The starting design is a nanobody (VHH) of 125 residues, modelled with all three CDR loops against the β-strands of its target, an RNA-binding protein from Nitrospirota.

Target sequence, possibly a single domain of the protein: MCDLKAYVRKNGSEREELLLESVNQVRSEGDEVILRNLFGEEVRVRGLVREVSLVKSRLVVEQV

Starting binder sequence: DVQLVESGGGLVQPGGSLRLSCAASGRISSVIPMGWFRQAPGKAREFVVAIFGIGIKRDAVSLEGRFTISRDNAKNTVYLQINSLRPEDTAVYYCASGKRGYYPDDPTEEDFDYWGQGTLVTVSS

Folding the sequences together gives this model.
Amino acid sequence: MCDLKAYVRKNGSEREELLLESVNQVRSEGDEVILRNLFGEEVRVRGLVREVSLVKSRLVVEQV
Amino acid sequence: DVQLVESGGGLVQPGGSLRLSCAASGRISSVIPMGWFRQAPGKAREFVVAIFGIGIKRDAVSLEGRFTISRDNAKNTVYLQINSLRPEDTAVYYCASGKRGYYPDDPTEEDFDYWGQGTLVTVSS
């Protein structure tokens, strides 16, 4: 079951903010990360995936 | 195309509170950024607050947390709660919506495509 909570964090910050729940697809296109949830909604974030933890059911995108 | 209609403006006394509403003609969702801007007489329109995703909120630091945005997707409505009102808060307040799926980490007017006509808030002095 891939049902991740996607958080964003600014470069150099320790604060993570919940952007999208129920994420089941993550891909990179150039300098963007594209997140897709179980409902087909997509969000684009300029940044890099810094953490994916299936154990914690989370991922983190660090924004530039 | 999305039509946005603000309501709830009026005359209030300093120290008071007011809640503005923004009714949207199209469905809003967590992946559509929503925001509030304001324009005082003779000044440029300025950013107030925005919401995106589940609960990512941004506010203008100069407003000291007195302005809170919320979203009710079932009612297709966005709200602005204004507390501890001051005479300098007198302005026309605008609701705005941005591009689906685009996260505006540092919101500016350029991040919003659709705007309401505004509602006037006057704080007596």
């Amino acid at each position: 079951m891939c049902d991740l909570k996607a958080y964003v964090r600014k470069n150099g910050s320790e604060r993570e903010e919940l952007l999208l729940e129920s994420v089941n697809q993550v891909r990179s296109e150039g300098d963007e990360v594209i997140l897709r949830n179980l409902f087909g909604e997509e969000v684009r974030v300029r940044g890099l995936v810094r953490e994916v933890s299936l154990v914690k059911s989370r991922l983190v995108v660090e924004q530039v | 195309d999305v039509q946005l209609v603000e309501s709830g403006g009026g005359l209030v006394q300093p120290g008071g509170s007011l809640r503005l509403s923004c009714a949207a003609s199209g469905r809003i969702s967590s992946v559509i950024p929503m925001g509030w801007f304001r324009q005082a007489p003779g000044k440029a329109r300025e950013f107030v607050v925005a919401i995106f995703g589940i609960g990512i909120k941004r506010d203008a630091v100069s407003l000291e947390g007195r302005f809170t945005i919320s979203r009710d997707n079932a009612k297709n409505t966005v709200y602005l709660q204004i507390n501890s009102l001051r005479p300098e808060d007198t302005a026309v307040y605008y609701c705005a919506s941005g591009k689906r799926g685009y996260y505006p980490d540092d919101p500016t007017e350029e991040d919003f495509d659709y705007w309401g006509q505004g509602t006037l808030v006057t704080v007596s002095s």

Numbering is sequential along each chain and follows no antibody scheme. In the binder's CDR1, Val31 rests on target Glu41 and Val43. In CDR2, Ile54 and Ile56 lie along the target stretch from Glu17 to Leu20, and Arg58 pairs with target Glu17. In CDR3, Gly101 makes a backbone hydrogen bond to target Arg44, Tyr103 sits against target Val8 and Gln63, and Asp105 and Asp106 form salt bridges with target Lys10.

All structures and outcomes here are computed, and none is measured. Each design is built from and compared with the parent, meaning the best design so far.

What happens with Tyr102Lys, at a CDR3 tyrosine that only grazes target Arg44? Predicted affinity stays about the same, and the edit is not kept. The lysine finds no lasting partner on the target, and binder Tyr103 loses its contact with target Val8. The ring at position 102 seems to contribute little in this parent.

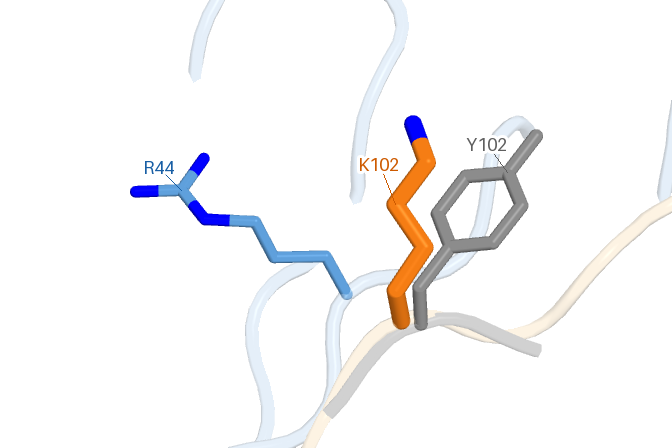
Tyr102Lys beside target Arg44, with the old side chain in gray, the new one in orange and the target in blue. Each close-up shows one of several predicted models, with close polar atoms joined by dashes; the text follows the consensus of the predictions, so the two can differ.

How does Ile56Tyr fare, given that this CDR2 isoleucine lies against target Glu17, Leu18 and Leu19? The design is expected to be a weaker binder. It has no reliable modelled position on the target, so its new contacts are unknown. A long ring with a polar tip may fit this strand surface less well than a compact aliphatic group.

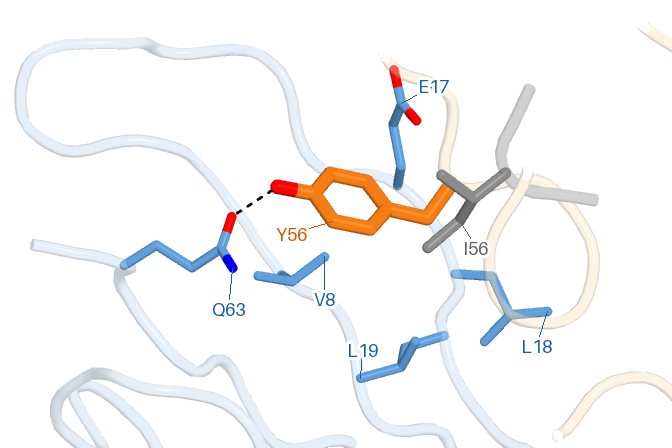
Ile56Tyr with target Val8, Glu17, Leu18, Leu19 and Gln63.

Binder Gly53, also in CDR2, makes only slight contact with target Leu19. What does Gly53Ala do? Computed binding goes down, and the placement of the binder becomes uncertain. One possibility is that the methyl group takes up room or restricts the loop without supplying an interaction that repays the cost.

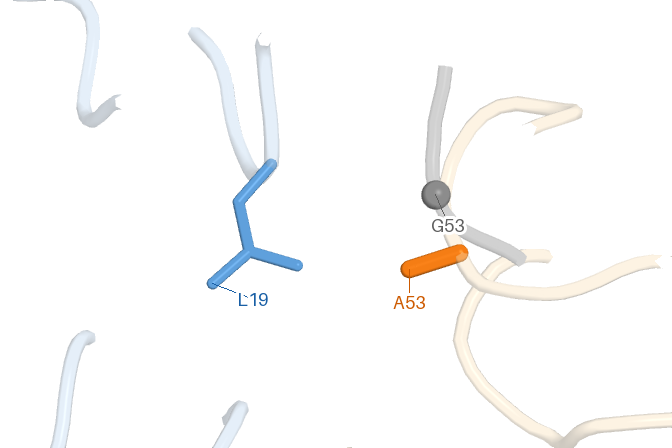
Gly53Ala next to target Leu19.

What about Gly53Ile, which puts a branched hydrophobic side chain at the same spot by target Leu19? This design ranks lower than the parent, and no dependable complex emerges. Having a target leucine nearby is apparently not enough to make position 53 a good home for a hydrophobic group.

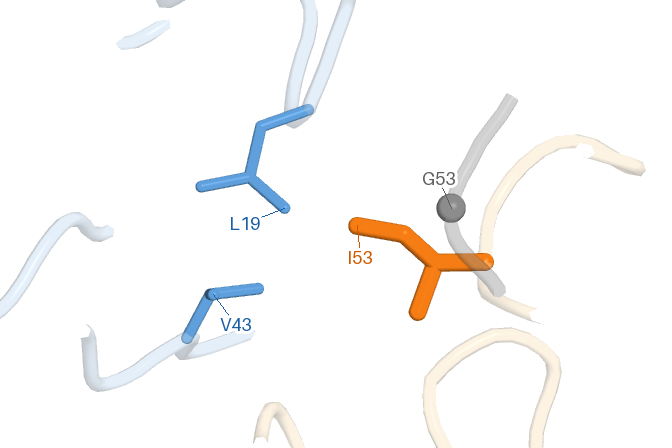
Gly53Ile with target Leu19 and Val43.

What follows from Ile56Trp, which replaces the isoleucine over target Glu17, Leu18 and Leu19 with the largest aromatic side chain? Predicted affinity falls. The binder's position is too uncertain to read contacts from, but together with the tyrosine result this suggests that the site suits isoleucine's shape better than a broad, flat ring.

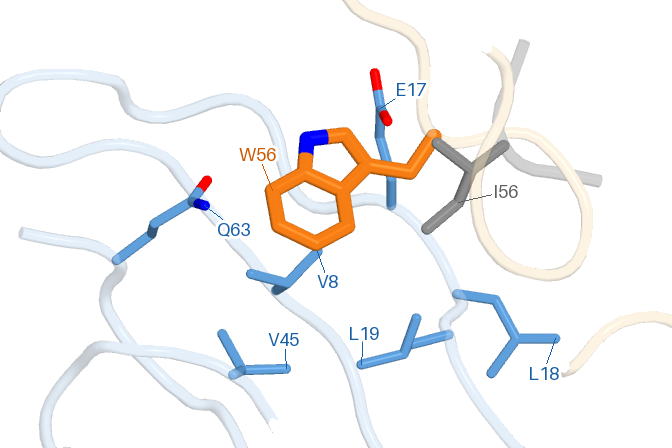
Ile56Trp among target Val8, Glu17, Leu18, Leu19, Val45 and Gln63.

In CDR1, Ser30 just brushes target Glu41. Does Ser30Gln change anything? The design comes out roughly level with the parent in the prediction, so serine stays. Glutamine is longer and can donate hydrogen bonds, yet it settles on no target residue, perhaps because it remains mostly in solvent.

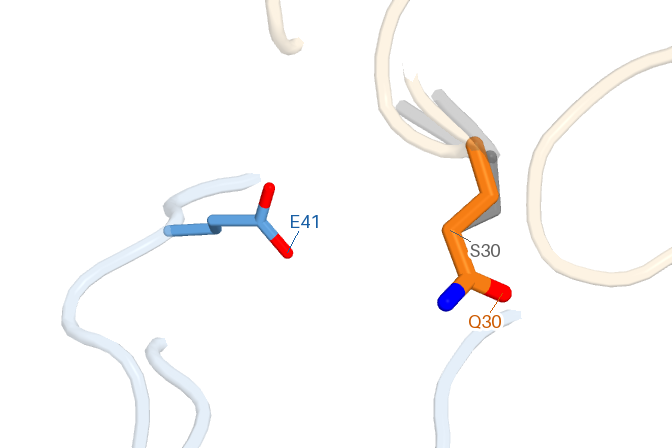
Ser30Gln near target Glu41.

How does the binder respond to Gly53Glu, which adds a negative charge where glycine skims target Leu19? It comes out behind in the prediction, with no well-defined binding arrangement. A carboxylate is costly to strip of water, and the nearby hydrophobic side chains of the target would probably offer little in return.

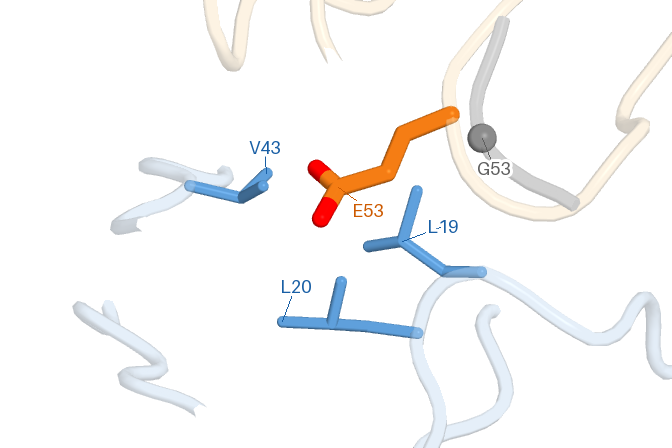
Gly53Glu laid onto the parent's pose, with target Leu19, Leu20 and Val43.

Arg58 in CDR2 forms a salt bridge with target Glu17 but also sits near the like charge of target Arg15. What is the net effect of Arg58Gln? Computed binding goes down, and the complex cannot be placed with confidence. A neutral amide removes both the attraction and the repulsion, so the attraction may matter more in this parent.

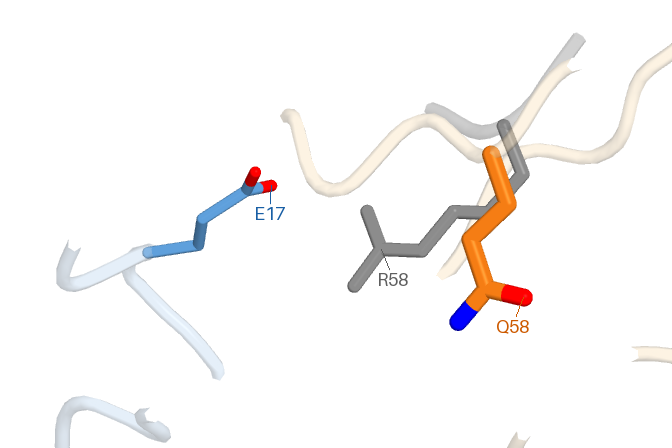
Arg58Gln with target Glu17.

Ile54 in CDR2 leans on target Leu20, and its backbone hydrogen-bonds to that of target Leu19. Where does Ile54Ser rank? It ranks lower, and its contacts cannot be assigned reliably. Serine has the same backbone groups as isoleucine, so the likelier cause is the loss of hydrophobic surface against the target leucine.

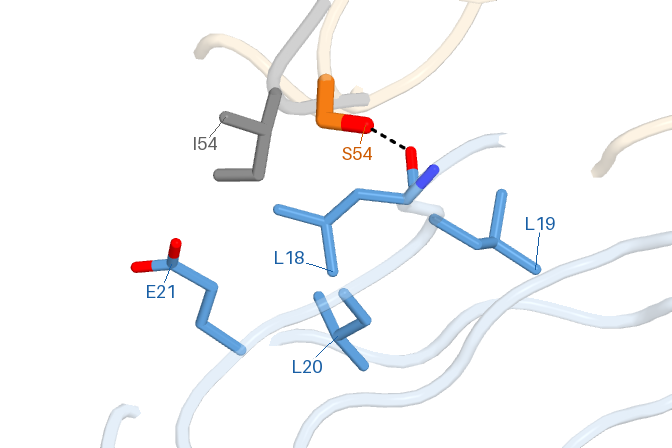
Ile54Ser alongside target Leu18, Leu19, Leu20 and Glu21.

What comes of Gly101Tyr, at the CDR3 glycine bonded backbone to backbone with target Arg44? Predicted affinity is essentially unchanged, and the parent keeps its glycine. The tyrosine preserves the backbone bond and rests against target Glu42, while binder Ser30 gains a hydrogen bond to target Glu41. However, binder Arg100 comes near the like charge of target Arg44, and binder Asp106 loses its salt bridge with target Lys10. The gains and losses may cancel.

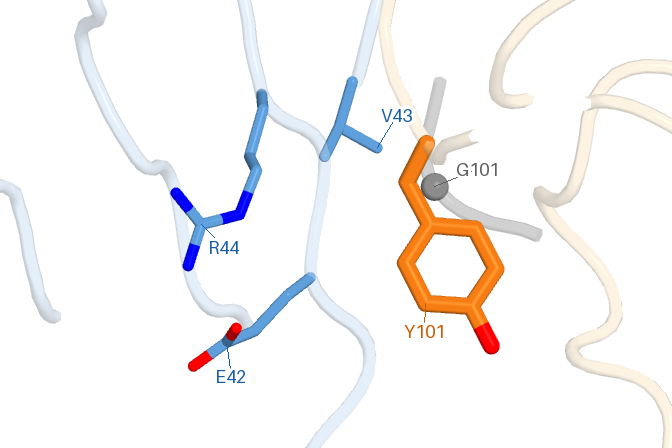
Gly101Tyr with target Glu42, Val43 and Arg44.

Asp105 in CDR3 pairs with target Lys10. How does Asp105Leu compare? A weaker binder is expected, and the prediction yields no trustworthy complex. Leucine is branched much as aspartate is but cannot form a salt bridge, which points to the negative charge as the useful feature here.

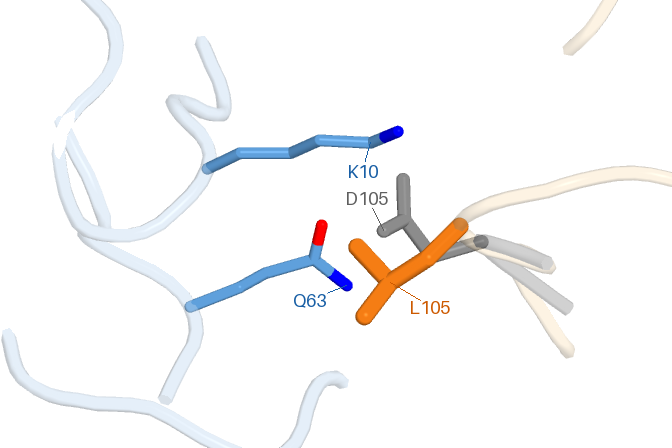
Asp105Leu with target Lys10 and Gln63.

What is the result of Val31Gly, at the CDR1 valine that sits against target Glu41 and Val43? Predicted affinity falls, and the binder has no clear resting place. Glycine removes the side chain that covers this patch and also makes the loop more flexible, and either effect could contribute.

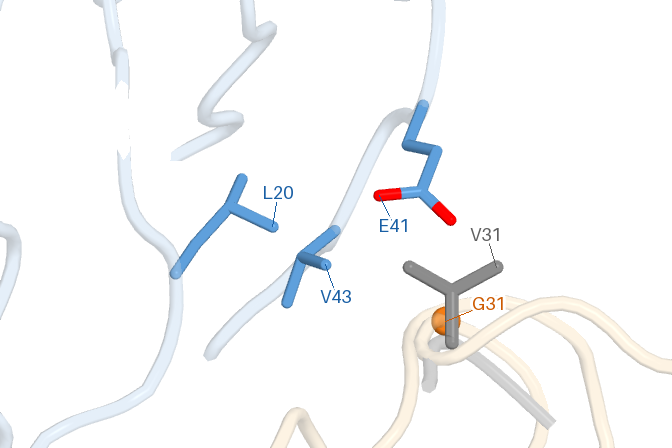
Val31Gly with target Leu20, Glu41 and Val43.

Phe52 in CDR2 has no consistent contact with the target. Does Phe52Ser make a difference? The design comes out behind in the prediction, without a dependable binding position. Direct contacts do not explain this. The ring may support the binder's own loops in the shape that meets the target.

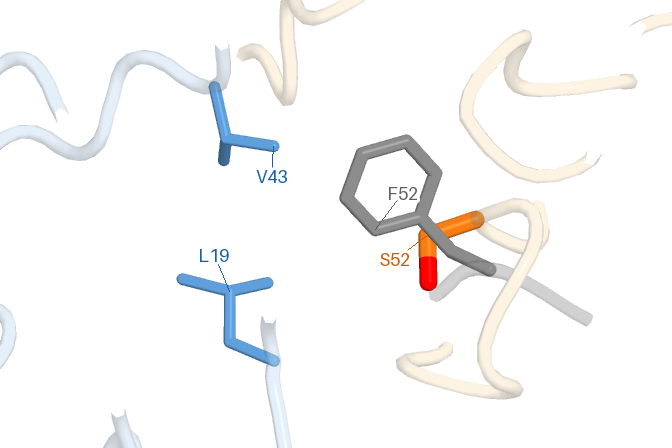
Phe52Ser with target Leu19 and Val43.

And what of Phe52Trp, which keeps an aromatic ring at this position despite its lack of a regular target partner? It ranks lower than the parent, again with an uncertain complex. Since both a smaller polar residue and a larger aromatic one fall behind, phenylalanine's particular size and shape may matter within the binder.

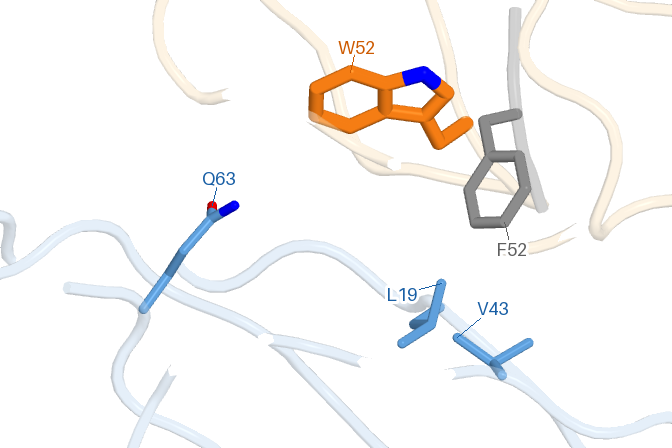
Phe52Trp with target Leu19, Val43 and Gln63.

How does Ile54Asn do, placing an amide where isoleucine meets target Leu20 and bonds to the backbone of Leu19? Computed binding goes down, and no new contacts can be trusted. Asparagine is closer to isoleucine in size than serine is, so the two results together suggest that this position needs hydrophobic character.

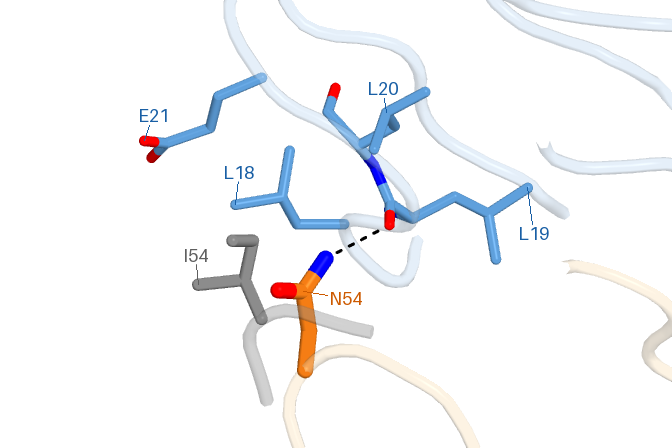
Ile54Asn alongside target Leu18, Leu19, Leu20 and Glu21.

What happens with Gly53Ser, which puts a small hydroxyl-bearing side chain where glycine lightly touches target Leu19? Predicted affinity rises by a large margin, and this design becomes the parent. Ser53 nestles against target Leu19 and hydrogen-bonds to its backbone. Binder Ile54 now presses against Leu19 too, though it loses its backbone bond to that residue, and binder Arg100 lies against target Arg44 despite their like charges. The salt bridges from binder Arg58 to target Glu17 and from binder Asp106 to target Lys10 drop out.

Alanine differs from serine only by the hydroxyl, which makes that group the likely source of the gain. Serine appears small enough to fit while also satisfying a polar group on the target's backbone, a combination that alanine, isoleucine and glutamate seem unable to offer.

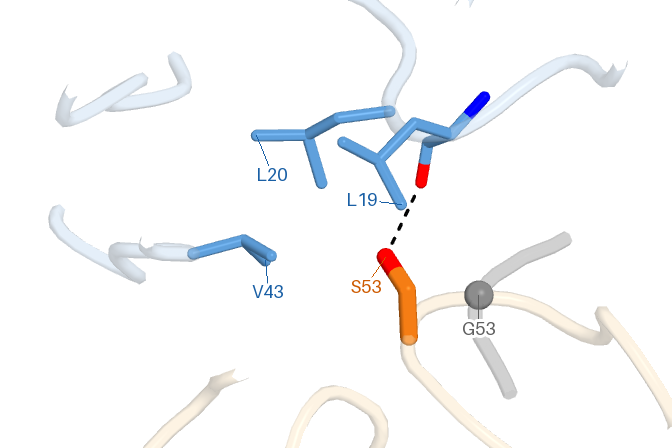
Gly53Ser with target Leu19, Leu20 and Val43.

In the parent carrying Ser53, binder Ile54 touches target Leu18, Leu19, Leu20 and Glu21. What does Ile54Leu do? The design is expected to be a stronger binder, and the edit is kept. Leu54 stays against the target leucines but no longer reaches Glu21, and binder Asp105 loses a backbone hydrogen bond with target Lys10. The contacts alone do not account for the gain. Leucine keeps the hydrophobic bulk while branching one carbon farther from the backbone, which may let it fit the surface more comfortably.

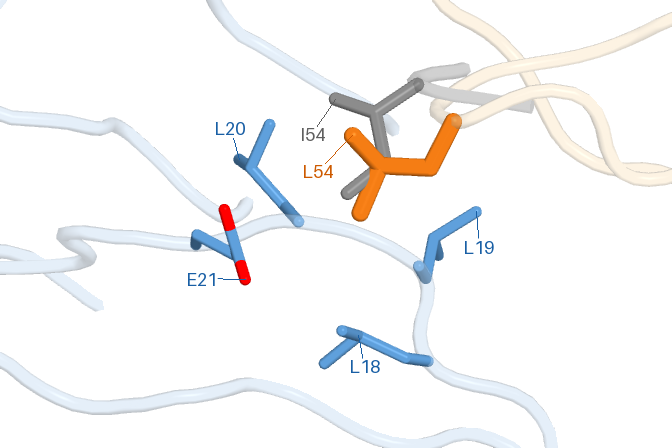
Ile54Leu alongside target Leu18, Leu19, Leu20 and Glu21.

The best design overall is Gly53Ser + Ile54Leu, which ranks far higher than the starting design and has a confidently predicted interface.

Its sequence is: DVQLVESGGGLVQPGGSLRLSCAASGRISSVIPMGWFRQAPGKAREFVVAIFSLGIKRDAVSLEGRFTISRDNAKNTVYLQINSLRPEDTAVYYCASGKRGYYPDDPTEEDFDYWGQGTLVTVSS

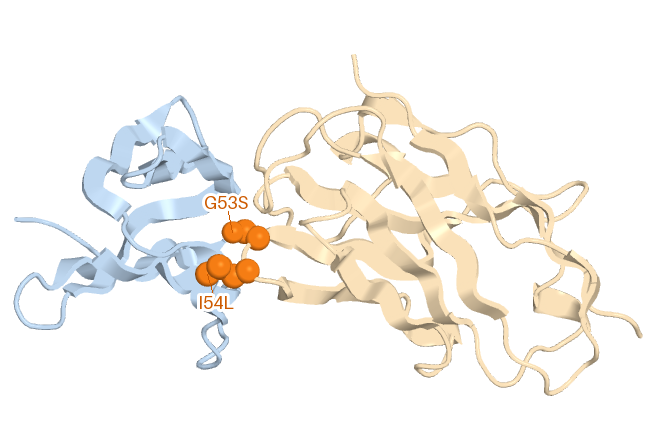
The whole final complex, with the target in pale blue, the binder in pale orange and the side chains changed by Gly53Ser + Ile54Leu as orange spheres.

The predictions favor a binder whose CDR2 closely matches the target strand from Glu17 to Leu20. That means serine at binder position 53, small and able to hydrogen-bond to the backbone of target Leu19, with aliphatic side chains nearby: leucine at 54 and isoleucine at 56. They also favor keeping binder Phe52, probably for internal support, and Arg58, whose salt bridge with target Glu17 is present again in the final model.

Beyond CDR2, they favor a small hydrophobic side chain at binder position 31, against target Glu41 and Val43, and a negative charge at 105, facing target Lys10. In the final model, binder Tyr103 contacts target Val8, Leu19 and Gln63, hydrogen-bonds to target Glu17, and joins binder Gly101 in backbone pairing with target Arg44. Binder Arg100 and Tyr102 also lie against that arginine, and binder Ser29 hydrogen-bonds to target Glu41. Positions 29, 100 and 103 are never edited, so their roles rest on the modelled structure alone, while the edits tried at 30, 101 and 102 make little difference to the starting design.

The predictions disfavor alanine, isoleucine or glutamate at binder position 53, small polar residues at 54 and large aromatic rings at 56. They also weigh against exchanging Phe52 for serine or tryptophan, stripping the side chain from 31, and removing the charge at 58 or 105.